# Side-chain substitutions at a minibinder interface with Rap1a

## The starting interface

The starting design is a helical, 72-residue minibinder that rests mainly through its fourth helix on the target, a Rap1a immunity protein domain-containing protein. All structures and binding effects described here are computed, not measured.

Target sequence: MKTLFKGIAVAALIALAPNAQAIEPEPILEGAQAYLDNTHDEFGQGFFMGSMISYIENTNNCVPDGMKYSDILPKIAKVVIYDSAILKLKNTSQIVVYSVHKAYPCTKS

Starting design: DKKKIIEILEEIGDYMAEGDKEKEYKSTKELLKEVEDEEVKKEIRKIIKEIEKGNPGLAWYYTVELIILLSQ

Computed backbone of the complex, before any changes:
């Protein structure tokens, strides 16, 4: 049943929380693409979603508190896929930080 | 010069990812002392300002952004 796969993906995403820094960039790139295309890659989508949600929940950032993740995550995924600066980044952590703050910039006042 | 600055910024980014606020602040201030290029110093000061304001996510973002800028 797909519940077991989703349970495995969630556990893997939790293990890759903000303290996991040395993950290569390819899984998050593949996950962002799978998320936008809504493809059958449940592990890739789960990795993308969990990495972004974990960062957003555990840092000071400017993602609006009242927004649903179903409205937040597509904008972040578009940065991951379409912003060429992403290709210069060495790991998942850099991609997560850059894409969240690029998609939802903090206003300087 | 640029490669060394990038290496130090990568280390600072690792401290930020680990949540090591003392090392991220200390290392960033040390980097500012070593850099001579005024445009790069301005960007490092932005990182320091956000660390001091208690905005570690934004500080981390500016660190990554500076790496991108120097990697051109």
């Amino acid at each position: 049943m797909k519940t077991l796969f989703k349970g495995i993906a969630v556990a893997a995403l939790i293990a890759l929380a903000p303290n996991a820094q040395a993950i290569e960039p390819e899984p998050i790139l593949e996950g962002a693409q799978a998320y936008l295309d809504n493809t059958h890659d449940e592990f890739g989508q789960g990795f993308f979603m969990g990495s972004m949600i974990s960062y957003i929940e555990n840092t000071n950032n400017c993602v609006p508190d009242g927004m649903k993740y179903s409205d937040i995550l597509p904008k972040i995924a578009k940065v991951v896929i379409y912003d060429s600066a992403i290709l210069k980044l060495k790991n998942t952590s850099q991609i997560v930080v850059y894409s969240v703050h690029k998609a939802y910039p903090c206003t300087k006042s | 010069d640029k490669k060394k600055i990038i290496e130090i910024l990568e280390e600072i980014g690792d401290y930020m990812a680990e949540g090591d606020k003392e090392k991220e602040y200390k290392s960033t201030k040390e980097l500012l002392k070593e850099v001579e290029d005024e445009e790069v110093k301005k960007e490092i000061r932005k990182i320091i300002k956000e660390i001091e304001k208690g905005n570690p996510g934004l500080a981390w973002y500016y660190t990554v952004e500076l790496i991108i800028l120097l990697s051109q």

Along binder helix 4, Trp60 lies against target Tyr55, Ser93 and Val97, and Tyr61 against target Tyr98 and His101. Binder Val64 meets target Leu89 and Gln94, and Ile68 meets target Ala85, Leu89 and Tyr98. From helix 1, Glu10 forms a salt bridge with target Lys90 and a hydrogen bond to target Gln94, while Ala17 rests on target Gln21. The backbone of binder Gly54, in a loop, hydrogen-bonds to target Asn60.

Each round modifies the working design, the best so far, and is compared with it. Residues belong to the binder unless marked as the target's.

## Helix 4 and its surroundings

Round 1 changes Glu18 to Gln and Trp60 to Leu, which our computational screen predicts will weaken binding. Glu18, on helix 1, only grazes target Asn19 and Gln21, whereas Trp60 covers the patch around target Val97. The variant has no reliable pose, but leucine may fit that patch less well than a flat ring.

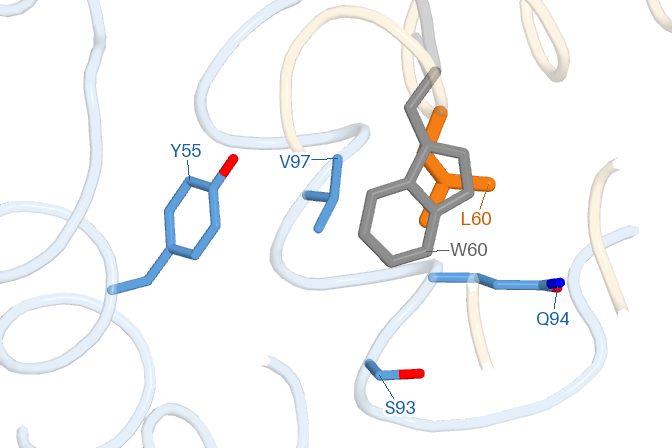
Trp60 to Leu beside target Tyr55, Ser93, Gln94 and Val97, with the old side chain gray, the new one orange and target residues blue. The close-ups each come from a single predicted structure, whose polar contacts are dashed; the discussion ignores those that don't recur across predictions.

With Gly54 to Tyr and Trp60 to Asn in round 2, the binder likely ranks far below the working design. It cannot be placed with confidence. Asparagine offers little of the indole's packing surface, and tyrosine may distort the loop that bonds to target Asn60; either could be responsible.

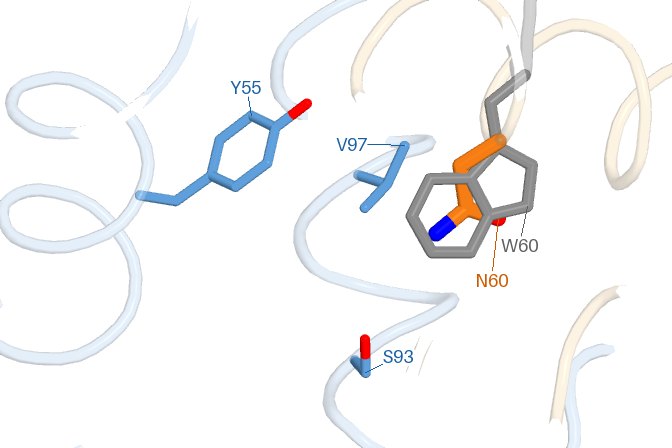
Trp60 to Asn beside target Tyr55, Ser93 and Val97.

Introducing Glu18 to Ile and Tyr62 to Trp in round 3 should make binding about the same. Ile18 loses the faint contact of Glu18, and neither ring at position 62 steadily engages the target. Val64 gains packing against target Tyr98 while Gly54 loses its bond to target Asn60, changes that may offset each other. Neither substitution is kept.

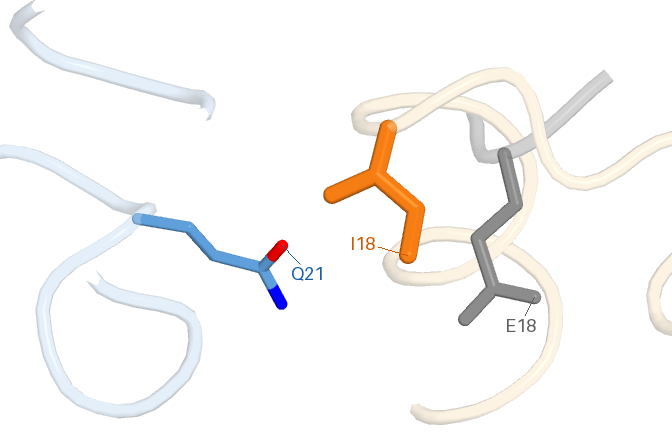
Glu18 to Ile with target Gln21.

Round 4 pairs Lys46 to Arg with Tyr62 to Phe and is predicted to weaken binding. These positions, on helices 3 and 4 respectively, make no lasting target contact before or after, so the contacts do not explain the loss.

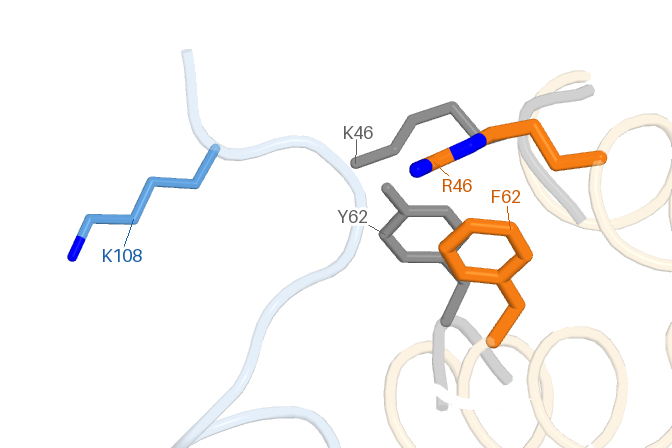
Tyr62 to Phe and Lys46 to Arg, with target Lys108.

With Ala17 to Leu and Gly54 to Thr, the round 5 binder likely falls far below the working design. No dependable pose emerges. Leucine may be too large where alanine meets target Gln21, and branched threonine may restrict the loop at target Asn60. Both replacements of Gly54 so far accompany large predicted losses, though neither is tested alone.

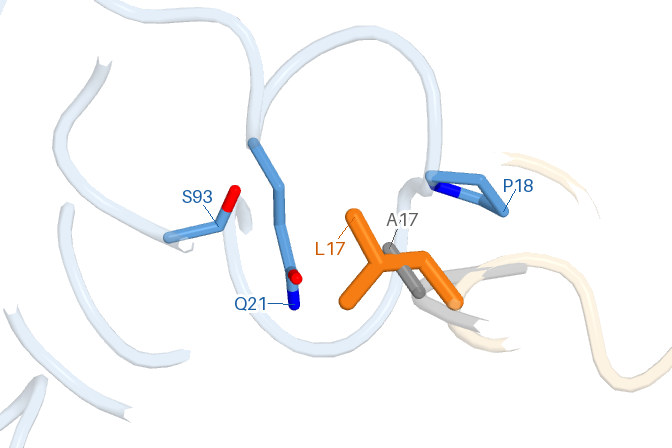
Ala17 to Leu with target Pro18, Gln21 and Ser93.

Adding Gly57 to Thr and Leu58 to His in round 6 should make binding much weaker. Near the start of helix 4, Gly57 lightly touches target Tyr55, Asn60, Val97 and His101, and Leu58 brushes target Asn60, His101 and Cys106. The variant's placement is uncertain. Crowding at position 57 and added polarity at 58 are both plausible causes.

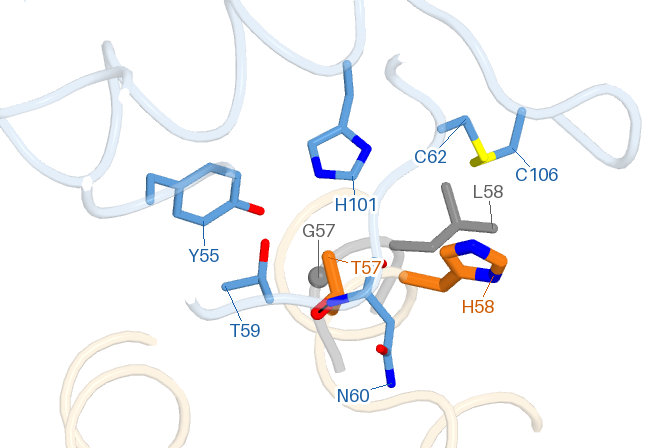
Gly57 to Thr and Leu58 to His among target Tyr55, Thr59, Asn60, Cys62, His101 and Cys106.

In round 7, Ala17 to Met alone is predicted to weaken binding. The alanine methyl sits against target Gln21, and with methionine the complex is no longer confidently modelled. Together with the leucine result, this suggests little room at this site.

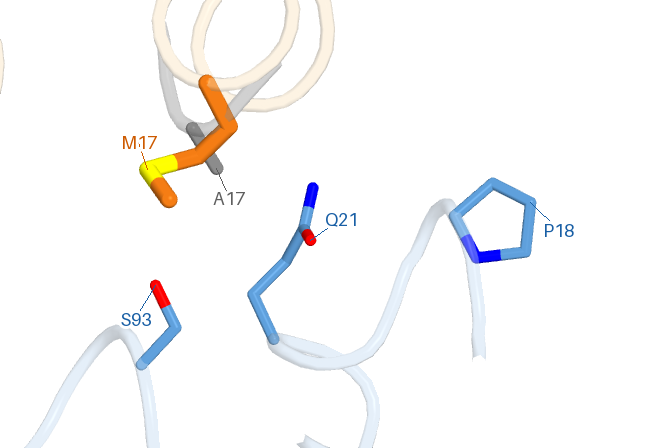
Ala17 to Met with target Pro18, Gln21 and Ser93.

With Lys46 to Asn and Gly57 to Tyr in round 8, the binder likely ranks far below the working design. Its pose is unresolved. Lys46 has no steady target contact to lose, so the likelier cause is a bulky ring where glycine lets helix 4 approach the target, although the pair does not isolate it.

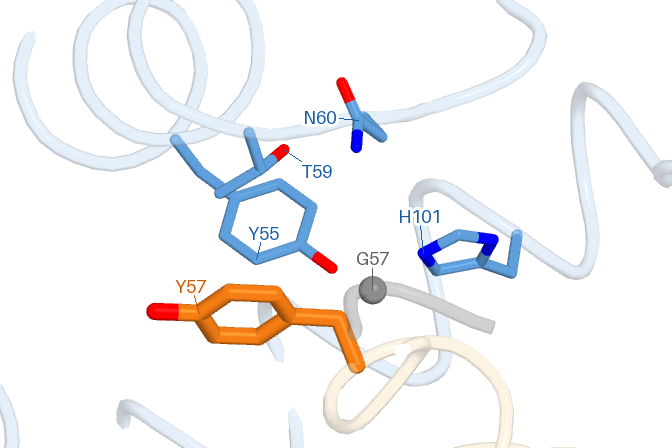
Gly57 to Tyr with target Tyr55, Thr59, Asn60 and His101.

## The packing face of helix 4

Introducing Trp60 to His and Tyr61 to Phe in round 9 should make binding much tighter. His60 retains contact with target Val97 but no longer packs against target Tyr55 or Ser93. Phe61 keeps the contacts with target Tyr98 and His101, and Val64 now also reaches target Tyr98. A smaller ring at 60, the loss of the hydroxyl at 61, or both may let the helix seat better. Both substitutions enter the working design.

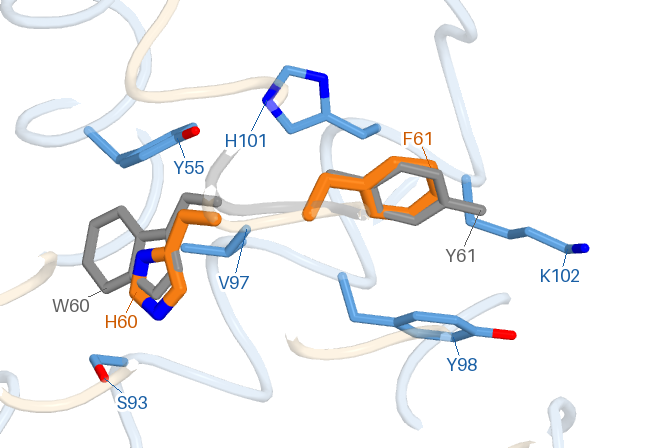
Tyr61 to Phe and Trp60 to His with target Tyr55, Ser93, Val97, Tyr98, His101 and Lys102.

In round 10, the screen predicts that Phe61 to Ile greatly weakens binding. The phenyl ring lies against target Tyr98 and His101, whereas the variant finds no convincing pose. Isoleucine is also hydrophobic, so these aromatic neighbours appear to need a flat partner.

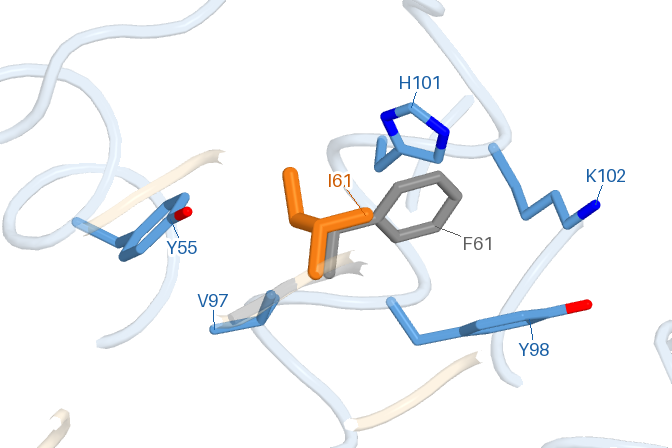
Phe61 to Ile with target Tyr55, Val97, Tyr98, His101 and Lys102.

With Ile68 to Lys in round 11, the binder likely ranks far below the working design. Ile68 occupies the largely nonpolar patch of target Ala85, Leu89 and Tyr98, and the lysine variant cannot be reliably positioned. Burying a charge there probably costs hydration as well as packing.

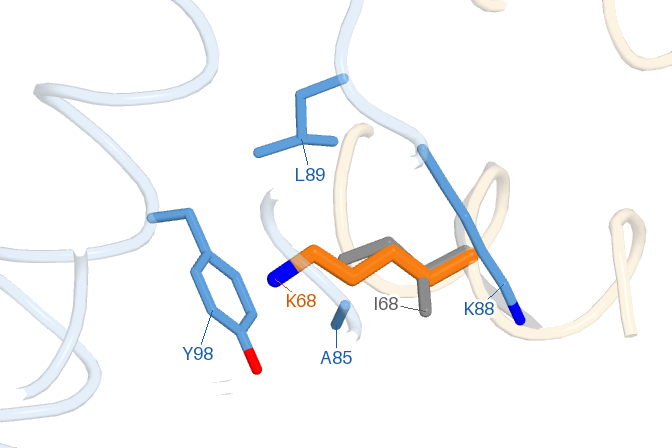
Ile68 to Lys, laid onto the earlier design's pose, with target Ala85, Lys88, Leu89 and Tyr98.

Combining Ile67 to Val with Ile68 to Lys in round 12 should make binding much weaker. Ile67 only skims target Gln94, and shortening it does not restore a credible pose. Lys68 suffices for a large predicted loss, so little can be inferred about valine itself.

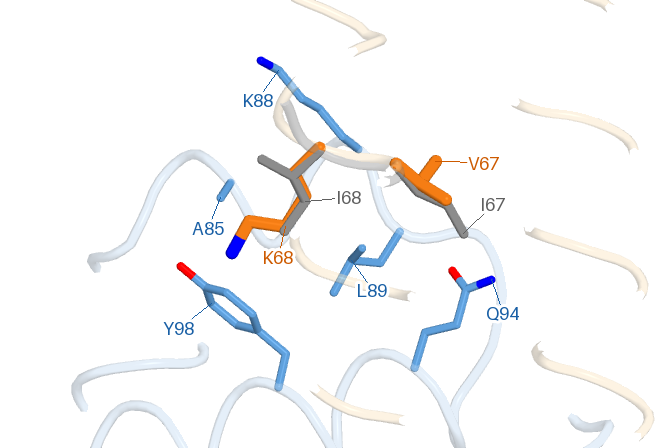
Ile68 to Lys and Ile67 to Val, laid onto the earlier design's pose, with target Ala85, Lys88, Leu89, Gln94 and Tyr98.

## The end of helix 1 and its loop

In round 13, Gly19 to Lys is predicted to strengthen binding. The loop glycine has no steady target contact, while lysine just reaches target Asn58 and Thr59. Its long, amine-tipped side chain plausibly suits this polar edge, although the contact is light. Lys19 is carried forward.

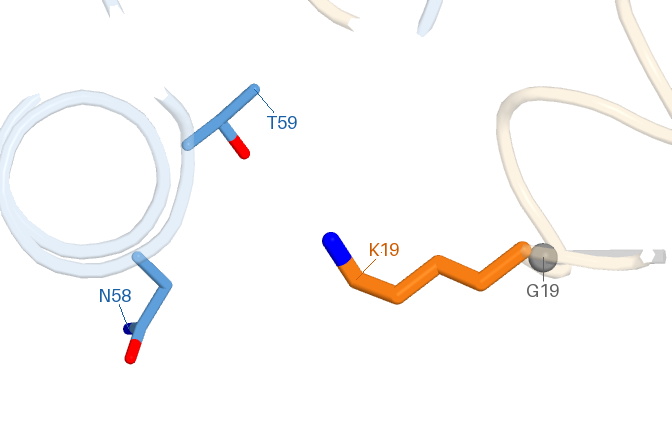
Gly19 to Lys with target Asn58 and Thr59.

With Glu18 to Gln in round 14, the binder likely ranks alongside the working design. Neither residue holds a target contact, and although Ala17 gains packing against target Gln21 and Lys19 a hydrogen bond to target Thr59, the substitution is not kept. Its neutrality points to Leu60 as the liability in round 1, though the background has since changed.

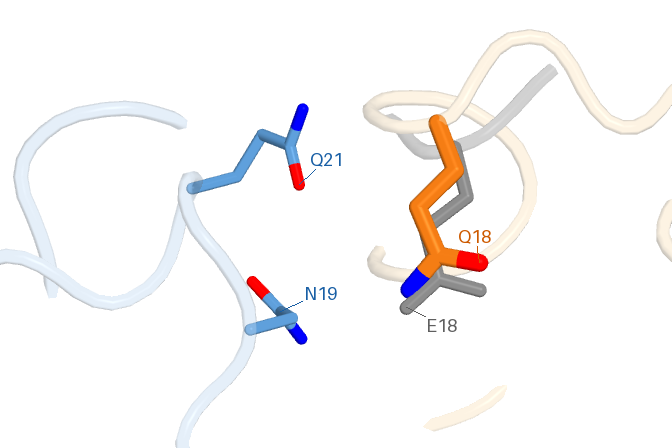
Glu18 to Gln with target Asn19 and Gln21.

## Helix 4 and the rim of the interface

Adding Leu58 to Thr and Glu65 to His in round 15 should make binding much weaker. In the working design, Leu58 rests against target Cys106, and Glu65 grazes target Tyr98 and Lys102. The variant has no trustworthy pose. Threonine may give up nonpolar contact, and histidine may remove an attraction to the target lysine.

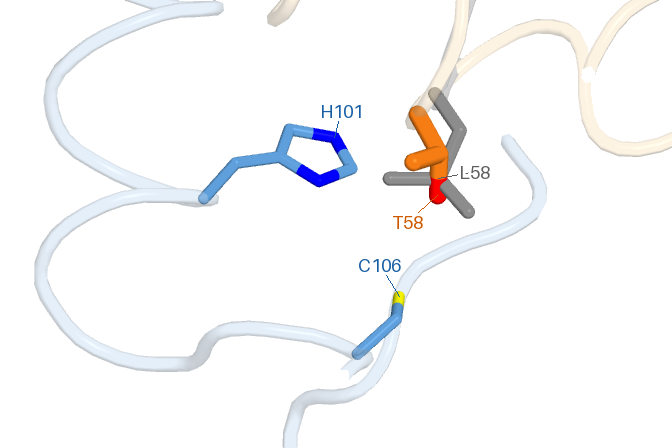
Leu58 to Thr with target His101 and Cys106.

In round 16, Phe61 to Leu is predicted to weaken binding sharply. Without the ring against target Tyr98 and His101, the placement again becomes uncertain. Leucine is well suited to helices, so its shared outcome with isoleucine argues that aromatic shape matters here.

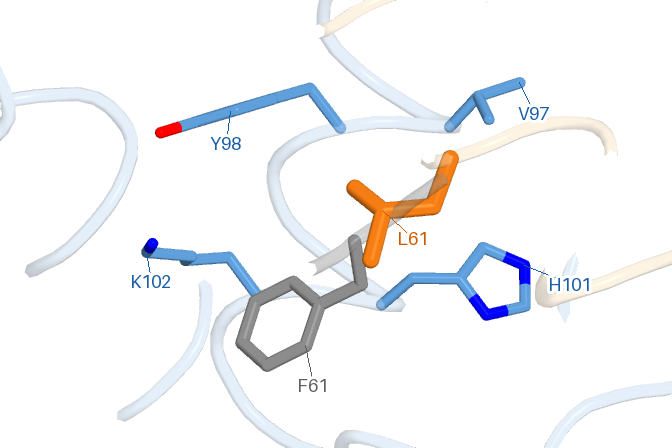
Phe61 to Leu with target Val97, Tyr98, His101 and Lys102.

With Glu34 to Leu and Pro56 to Asp in round 17, the binder likely ranks above the working design. Pro56 scarcely reaches target Asn60, whereas Asp56 hydrogen-bonds to both its backbone and its side chain. Lys19 also gains a hydrogen bond to target Thr59, and Phe61 gains packing against target Lys102. Position 34, on helix 2, has no steady target contact in either form. Aspartate, a good hydrogen-bond acceptor, offers the more direct explanation, but its effect is not isolated. Both substitutions are retained.

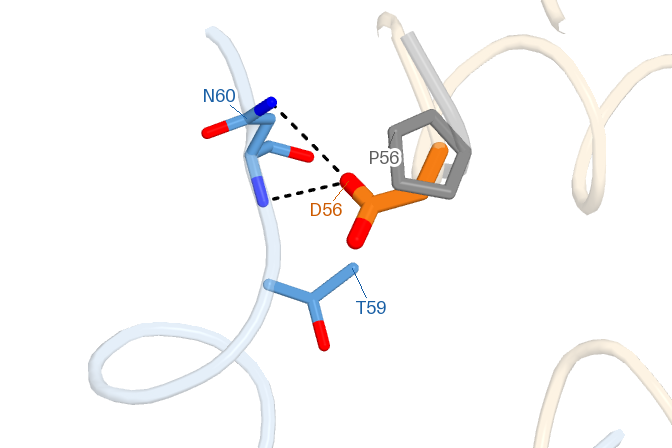
Pro56 to Asp with target Thr59 and Asn60.

Introducing Glu10 to Ser and Leu58 to Trp in round 18 should make binding much weaker. Ser10 hydrogen-bonds to target Gln94 but gives up the glutamate's packing and salt bridge with target Lys90. Trp58 extends the contact from target Cys106 to target Cys62 and His101, yet the Gly54 backbone bond to target Asn60 disappears, as does the bond from Asp56 to that residue's backbone. The large ring may displace this segment, and the lost charge pair may also contribute.

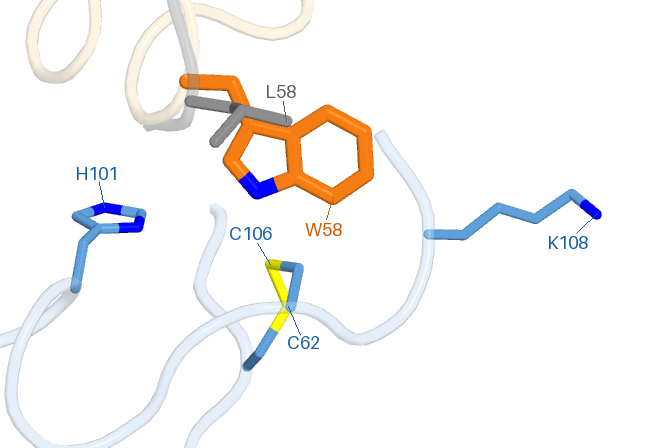
Leu58 to Trp with target Cys62, His101, Cys106 and Lys108.

## The whole interface

The best design comes from round 17 and carries Gly19 to Lys, Glu34 to Leu, Pro56 to Asp, Trp60 to His and Tyr61 to Phe. It is predicted to bind far better than the starting design, and its interface is modelled with confidence.

Final design: DKKKIIEILEEIGDYMAEKDKEKEYKSTKELLKLVEDEEVKKEIRKIIKEIEKGNDGLAHFYTVELIILLSQ

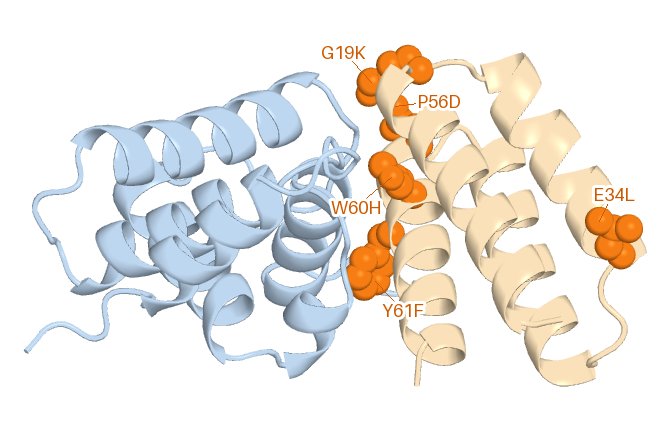
The final complex, with the target pale blue, the binder pale orange and side chains that differ from the start as orange spheres.

The predictions favor an interface carried by helix 4. They support an aromatic Phe61 against target Tyr98, His101 and Lys102, paired with a compact His60 on target Val97. Nonpolar Val64 and Ile68 together cover target Ala85, Leu89, Gln94, Val97 and Tyr98, and a medium-sized Leu58 meets target Cys106.

Around this core, the favored contacts are polar. Lys19 hydrogen-bonds to target Thr59 and the backbone of target Asn58, Asp56 and the Gly54 backbone hold target Asn60, and acidic Glu10 pairs with target Lys90.

Single substitutions argue against aliphatic replacements at 61, lysine at 68 and a long side chain at 17. With less certainty, because the evidence comes from pairs, the predictions also disfavor replacing Gly54 or Gly57, putting leucine or asparagine at 60, making 58 polar or very large, and removing the acids at 10 and 65.